# Nanobody substitutions at the surface of a GIY-YIG domain protein

The surface covered by this nanobody (VHH) combined a tyrosine-rich strand, an exposed hydrophobic patch and an acidic helix. It belonged to a GIY-YIG domain-containing protein from the Parcubacteria group.

Target sequence: MKKEYRYYIYIVSNFNRTTYYTGLTNNILRRIIEHREGFGSNFTKKYSLKYLVYYEYYRYIDQAINREKEIKKWRREKKIALISEINPEQNDLSAEIFDSYGINKNNYKEILEDIKNLSSRADARDL

Starting nanobody: DVQLQASGGGSVQAGGSLRLSCVASQNLLGFIAMGWYRQVPGSQRERVALIRVKYTTYAGSVEGRFTISRDNAKNSIYLQMNNLKPEDSAVYYCRAFNPESYWGQGTQVTVSS

Residues were numbered sequentially along each chain, not by an antibody scheme. All structures and effects on binding were computed, reflecting how a predictive model judged each interface, and none was measured.

In the starting complex, binder Ile32, Ala33, Leu50 and Phe97 surrounded target Ile86. CDR1 met the strand at target Tyr57, while binder Arg95, Arg52 and Lys54 formed salt bridges with target Glu85, Glu96 and Asp99, respectively. Each variant was compared with the parent sequence, the best design up to that point. Substitutions were all in the binder and came in pairs, so individual effects could only be inferred.

## The hydrophobic patch

For phenylalanine 31 to lysine with phenylalanine 97 to leucine, predicted binding deteriorated sharply relative to the parent sequence. Neither residue at position 31 made a stable contact. Leu97 still touched target Ile86 but, unlike the aromatic ring, missed target Tyr54, and binder Ile32 lost its packing.

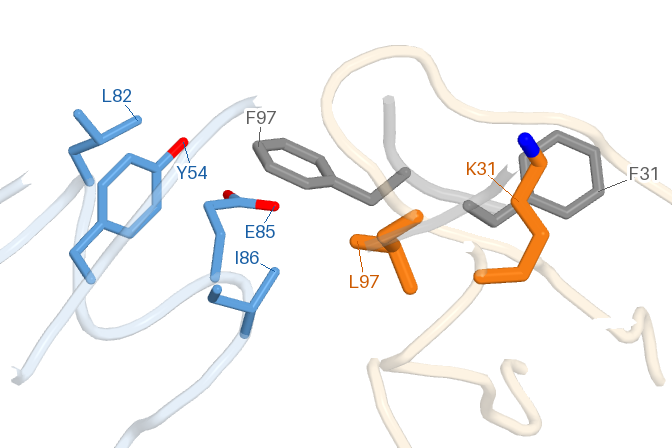
Phenylalanine 97 to leucine and phenylalanine 31 to lysine near target Tyr54 and Ile86, with old side chains gray, new ones orange and target residues blue. These views use one predicted model apiece and draw its polar contacts as dashes; the description keeps to bonds found in a majority of the models.

For leucine 29 to tyrosine with phenylalanine 97 to leucine, the model expected binding to fall. Position 29 lost its backbone hydrogen bond to target Tyr57, and Leu97 again missed target Tyr54. Since both variants carried Leu97, the steeper earlier decline suggested that Lys31 was more disruptive than Tyr29.

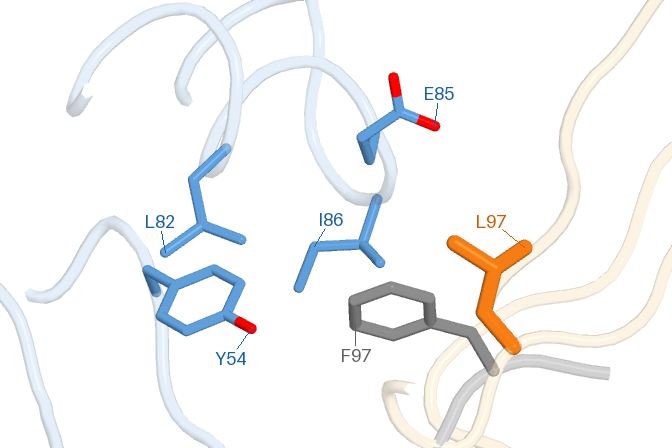
Phenylalanine 97 to leucine beside target Tyr54, Leu82, Glu85 and Ile86.

Under alanine 33 to valine with phenylalanine 97 to isoleucine, the predicted interaction was disfavoured. Both new side chains touched target Ile86, but binder Ile32 and Arg52 no longer did, possibly through crowding. Contact with target Tyr54 was again lost, although binder Asn98 gained a hydrogen bond to target Tyr57.

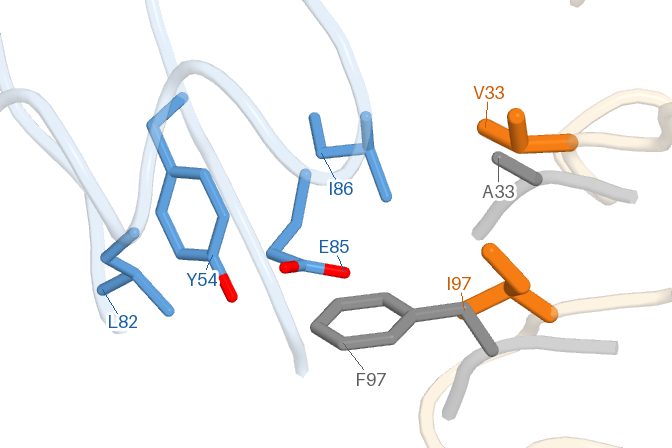
Phenylalanine 97 to isoleucine and alanine 33 to valine near target Tyr54 and Ile86.

## CDR2 and the acidic helix

With leucine 50 to phenylalanine and lysine 54 to isoleucine, the binder was predicted to hold the target far less firmly. Leu50 had rested against target Ile86 and Pro88, where a ring might not fit, and isoleucine could not replace the salt bridge to target Asp99. The model could not place this variant reliably, leaving its contacts unknown.

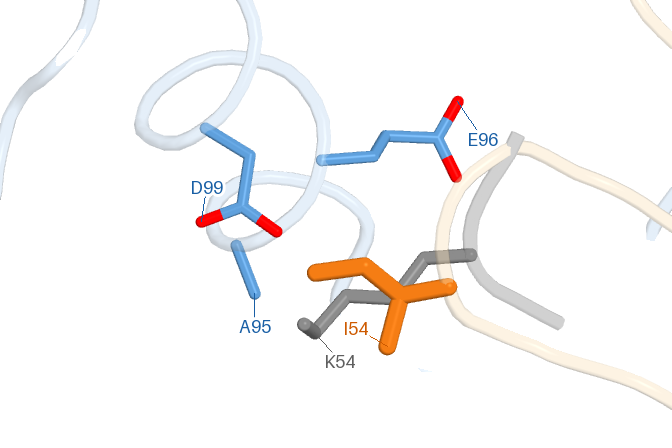
Lysine 54 to isoleucine beside target Ala95, Glu96 and Asp99.

For phenylalanine 31 to tryptophan with tyrosine 55 to valine, predicted binding deteriorated greatly. Binder Tyr55 had lain against target Asn91 and Leu93 and hydrogen-bonded to the backbone of target Asp92. The shorter valine, lacking a hydroxyl, only grazed the surface, and neighbouring contacts also lapsed. Trp31 found no lasting partner.

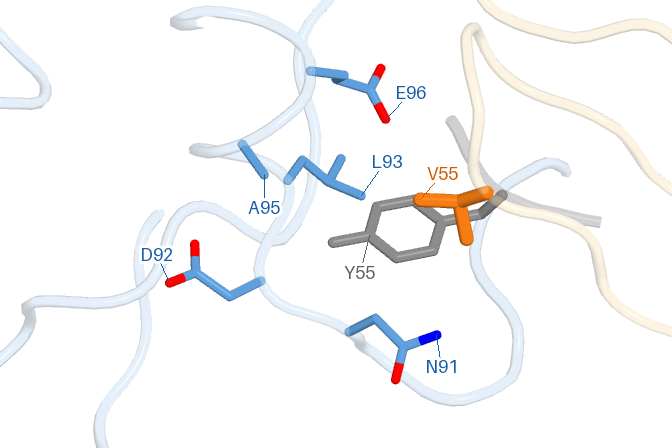
Tyrosine 55 to valine near target Asn91, Asp92, Leu93 and Glu96.

Given phenylalanine 31 to tyrosine and leucine 50 to glutamate, the model expected binding to fall steeply. No dependable arrangement emerged. Position 31 had made no stable contact, whereas a carboxylate at position 50 would plausibly have been costly to bury against target Ile86 and Pro88.

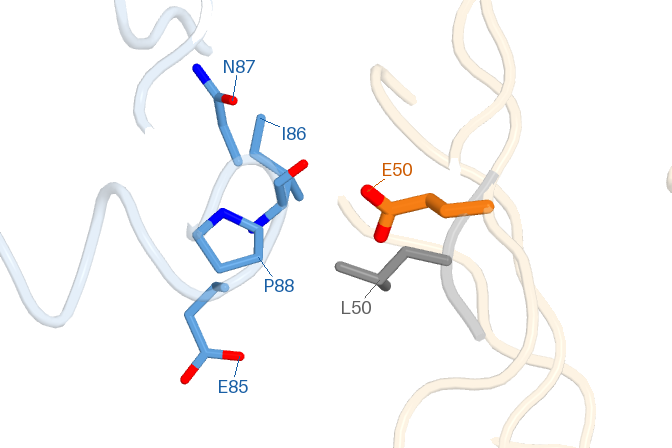
Leucine 50 to glutamate beside target Glu85, Ile86 and Pro88.

Under arginine 52 to glutamate with tyrosine 55 to proline, the predicted interaction was strongly disfavoured. The binder's position became uncertain. Charge reversal probably replaced the salt bridge to target Glu96 with repulsion, while proline removed the tyrosine's ring and hydroxyl and would have constrained the loop.

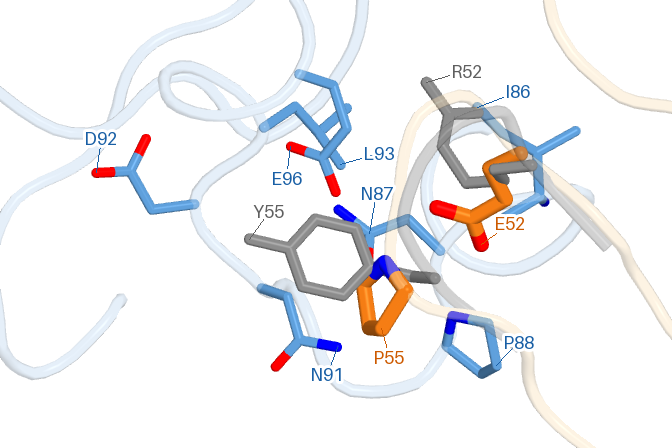
Arginine 52 to glutamate and tyrosine 55 to proline near target Asp92, Leu93 and Glu96.

## CDR1 and the target strand

With leucine 29 to glutamine and leucine 50 to valine, the modelled hold on the target was much weaker. Gln29 lost the backbone hydrogen bond to target Tyr57, and the shorter Val50 reached target Ile86 but not Pro88. Binder Ile32 traded target Ile86 for Tyr55 and Tyr57, and binder Tyr37 gained a hydrogen bond to the backbone of target Glu85, evidently without compensating.

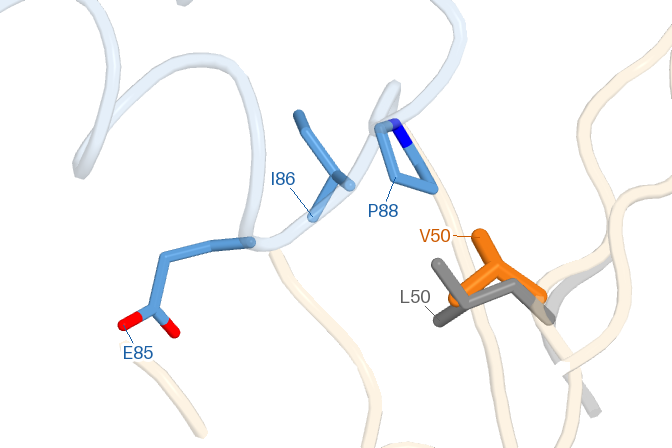
Leucine 50 to valine beside target Glu85, Ile86 and Pro88.

For glycine 30 to isoleucine with isoleucine 32 to valine, predicted binding improved. Gly30 had only brushed target Tyr57, whereas Ile30 hydrogen-bonded to it through the backbone. Val32 lay against target Tyr55 instead of Glu56 and Ile86, and binder Arg52 also left target Ile86. Replacing flexible glycine and trimming the nearby side chain may have seated CDR1 better along the strand. Both substitutions entered the parent sequence.

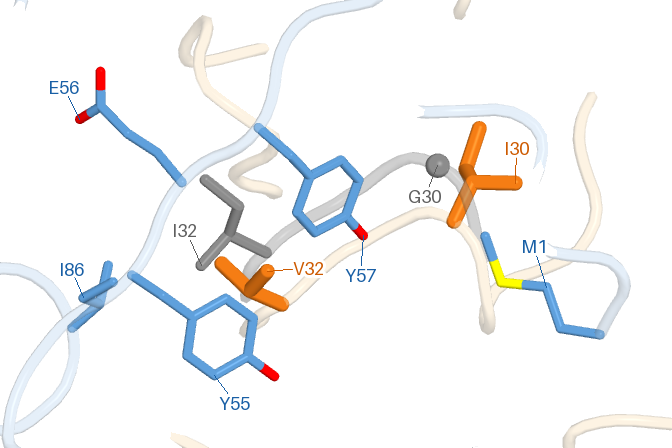
Glycine 30 to isoleucine and isoleucine 32 to valine near target Tyr55, Glu56, Tyr57 and Ile86.

For isoleucine 30 to glutamate with tyrosine 55 to histidine, the model expected binding to fall. Glu30 gave up the hydrogen bond to target Tyr57 and approached target Glu4, a likely repulsion. His55 hydrogen-bonded to target Asn91 but lacked the tyrosine's contacts with target Asp92 and Leu93.

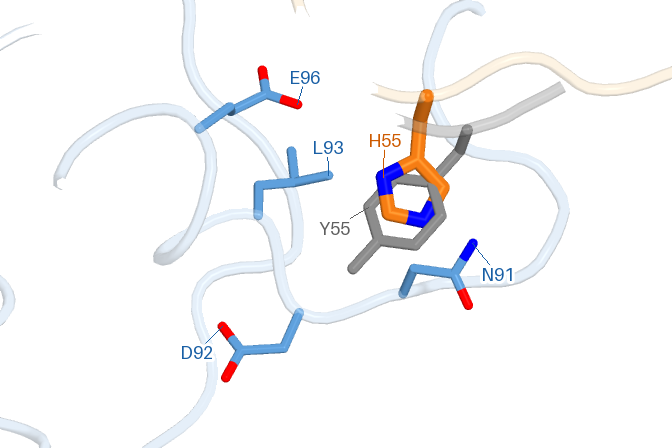
Tyrosine 55 to histidine near target Asn91, Asp92, Leu93 and Glu96.

## The centre of the interface

Under threonine 57 to aspartate with phenylalanine 97 to tyrosine, the predicted interaction was disfavoured. Tyr97 kept target Ile86, added contact with target Glu85 and hydrogen-bonded to target Tyr54. However, Asp57 placed a negative charge beside target Glu89, which threonine had simply touched, and binder Tyr55 lost its contacts with target Asp92 and Leu93. Repulsion may have masked any benefit of the added hydroxyl.

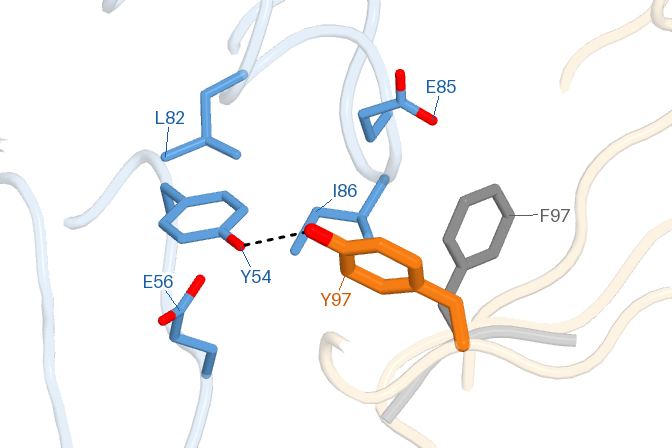
Phenylalanine 97 to tyrosine beside target Tyr54, Glu85 and Ile86.

With leucine 50 to isoleucine and asparagine 98 to aspartate, the binder was predicted to hold the target far less firmly. It could not be positioned with confidence. Branching nearer the backbone may have spoiled the fit against target Ile86 and Pro88, or the charge at position 98, previously a marginal contact with target Tyr57, may have suited this acidic surface poorly.

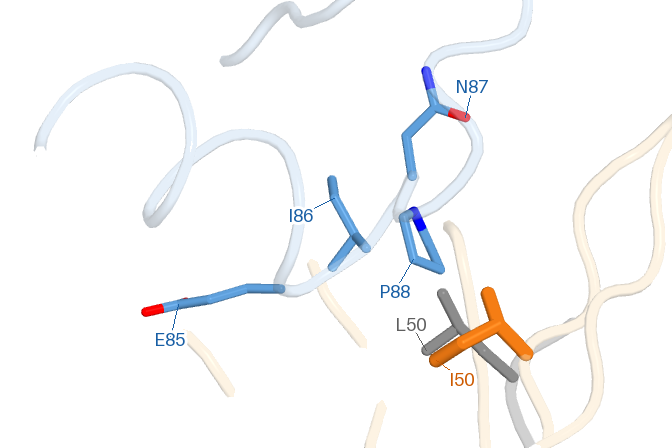
Leucine 50 to isoleucine beside target Glu85, Ile86 and Pro88.

For alanine 33 to phenylalanine with tyrosine 55 to arginine, predicted binding deteriorated severely. The model settled on no trustworthy complex. Ala33 had directly contacted target Ile86, probably leaving little room for a ring, and arginine, though complementary to nearby acids, could not be assumed to reproduce the tyrosine's packing.

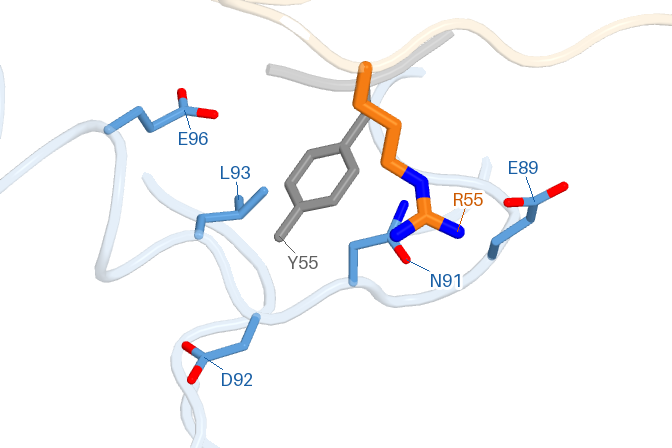
Tyrosine 55 to arginine, with the variant laid onto the earlier design's pose, near target Glu89, Asp92, Leu93 and Glu96.

Given valine 32 to tryptophan and arginine 52 to phenylalanine, the model expected a large fall in binding. The binder docked differently, with Trp32 against target Arg6 instead of Tyr55, and Phe52 against target Leu29 and Tyr101. Gone were the arginine's salt bridge to target Glu96 and its hydrogen bond to the backbone of target Ile86, which may have helped orient the binder.

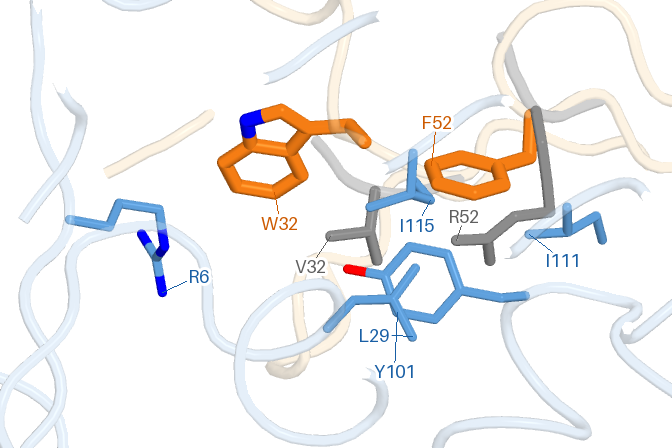
Arginine 52 to phenylalanine and valine 32 to tryptophan, with the old binder laid onto the new pose, near target Arg6, Leu29 and Tyr101.

## The loops around the rim

Under leucine 29 to tryptophan with arginine 95 to histidine, the predicted interaction was heavily disfavoured. Position 29, only lightly touching target Tyr57 in the parent, now met target Lys3. Histidine, shorter than arginine and mostly uncharged, lost the salt bridge to target Glu85, and several CDR2 contacts disappeared.

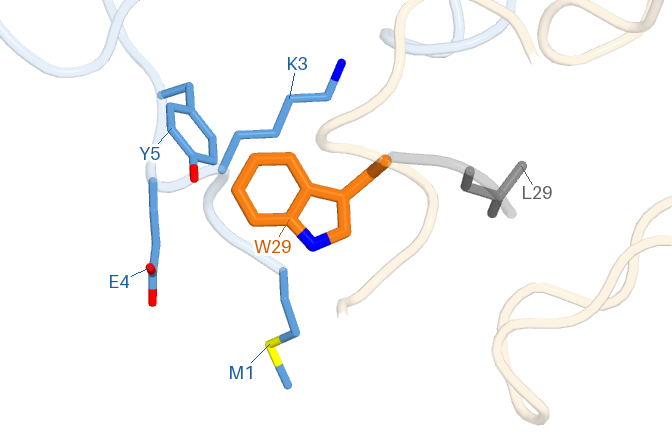
Leucine 29 to tryptophan near target Met1, Lys3, Glu4 and Tyr5.

With leucine 29 to isoleucine and arginine 95 to asparagine, the modelled hold was far looser. Ile29 touched target Met1 and made a backbone hydrogen bond to target Tyr57, while binder Ile30 lost its own. Asn95 made no lasting contact. The loss of the salt bridge to target Glu85 in both position 95 variants suggested that it mattered, although both also altered position 29.

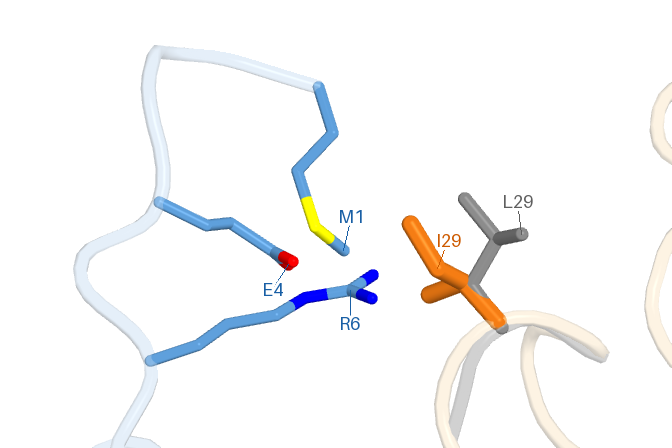
Leucine 29 to isoleucine, with the old binder laid onto the new pose, near target Met1, Glu4 and Arg6.

For isoleucine 30 to tyrosine with tyrosine 55 to valine, predicted binding deteriorated markedly. Tyr30 merely skimmed target Tyr57, whose hydrogen bond passed to the backbone of binder Leu29. Val55 touched target Glu96 but abandoned Asn91, Asp92 and Leu93, again suggesting that valine could not substitute for the ring and hydroxyl.

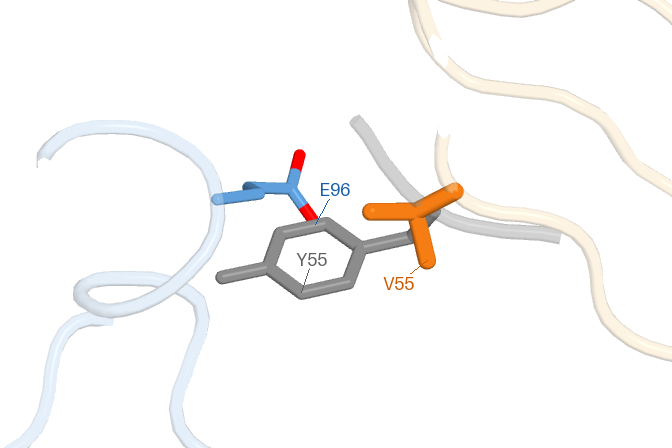
Tyrosine 55 to valine, with the old binder laid onto the new pose, beside target Glu96.

For isoleucine 30 to valine with asparagine 98 to valine, the model expected binding to fall. Val30 preserved the backbone hydrogen bond to target Tyr57, and position 98 still only brushed that residue. The contacts did not explain the decline.

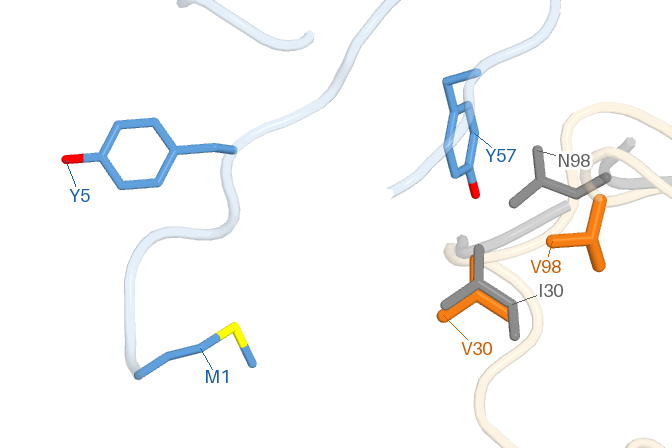
Isoleucine 30 to valine and asparagine 98 to valine near target Met1, Tyr5 and Tyr57.

Under lysine 54 to serine with proline 99 to glycine, the predicted interaction was favoured. Ser54 made no stable contact, surrendering the salt bridge to target Asp99. Pro99 had rested on target Glu56 and Tyr58, whereas Gly99 formed a backbone hydrogen bond to target Arg67. The binder shifted, and its Tyr55 now touched target Glu96 and hydrogen-bonded to target Asp99, although binder Ile30 lost its bond to target Tyr57 and binder Leu50 left target Pro88. Greater CDR3 flexibility and less bulk in CDR2 may have permitted this reseating. Both substitutions were retained.

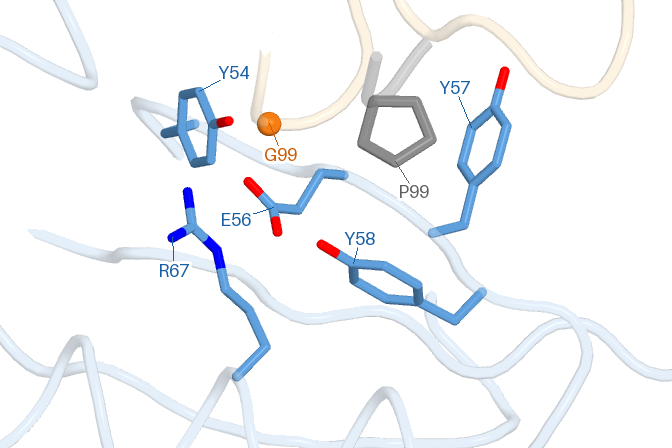
Proline 99 to glycine near target Glu56, Tyr58 and Arg67.

## What the target favoured

The best design carried glycine 30 to isoleucine, isoleucine 32 to valine, lysine 54 to serine and proline 99 to glycine. It had a confidently modelled interface and was predicted to bind far better than the starting nanobody.

Final nanobody: DVQLQASGGGSVQAGGSLRLSCVASQNLLIFVAMGWYRQVPGSQRERVALIRVSYTTYAGSVEGRFTISRDNAKNSIYLQMNNLKPEDSAVYYCRAFNGESYWGQGTQVTVSS

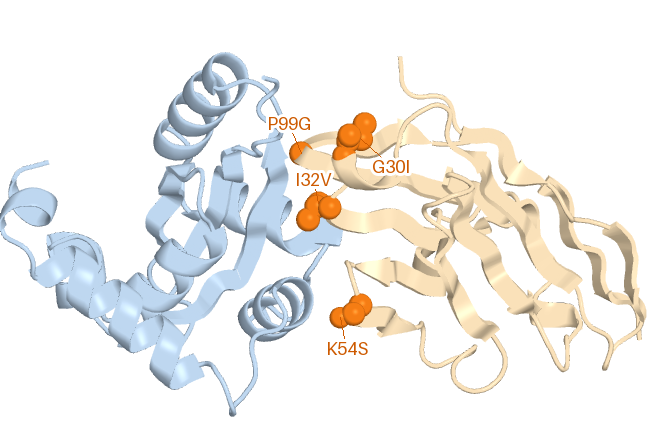
The whole final complex, with the target pale blue, the binder pale orange and side chains that differ from the start as orange spheres.

The predictions favoured a close hydrophobic fit around target Ile86, supplied by compact binder Val32 and Ala33, Leu50 and aromatic Phe97, which also reached target Tyr54. They favoured long, positive side chains at binder positions 52 and 95, paired with target Glu96 and Glu85, and tyrosine at binder position 55, offering a ring and hydroxyl to the acidic helix. Binder position 54 did not need a charge, at least with serine there and glycine at 99.

At the rim, backbone hydrogen bonds were prominent: binder Leu29 and Phe31 engaged target Tyr57, Leu29 also reached target Arg6, and Gly99 reached target Arg67. Binder Asn98 bonded to the backbone of target Tyr57, and Ile30 may have served mainly to shape CDR1.

Within the limits of paired substitutions, the predictions argued against new acidic side chains facing this surface, large rings at binder positions 32 and 33, aliphatic replacements for binder Phe97, and replacing binder Leu50, Arg52, Tyr55 or Arg95.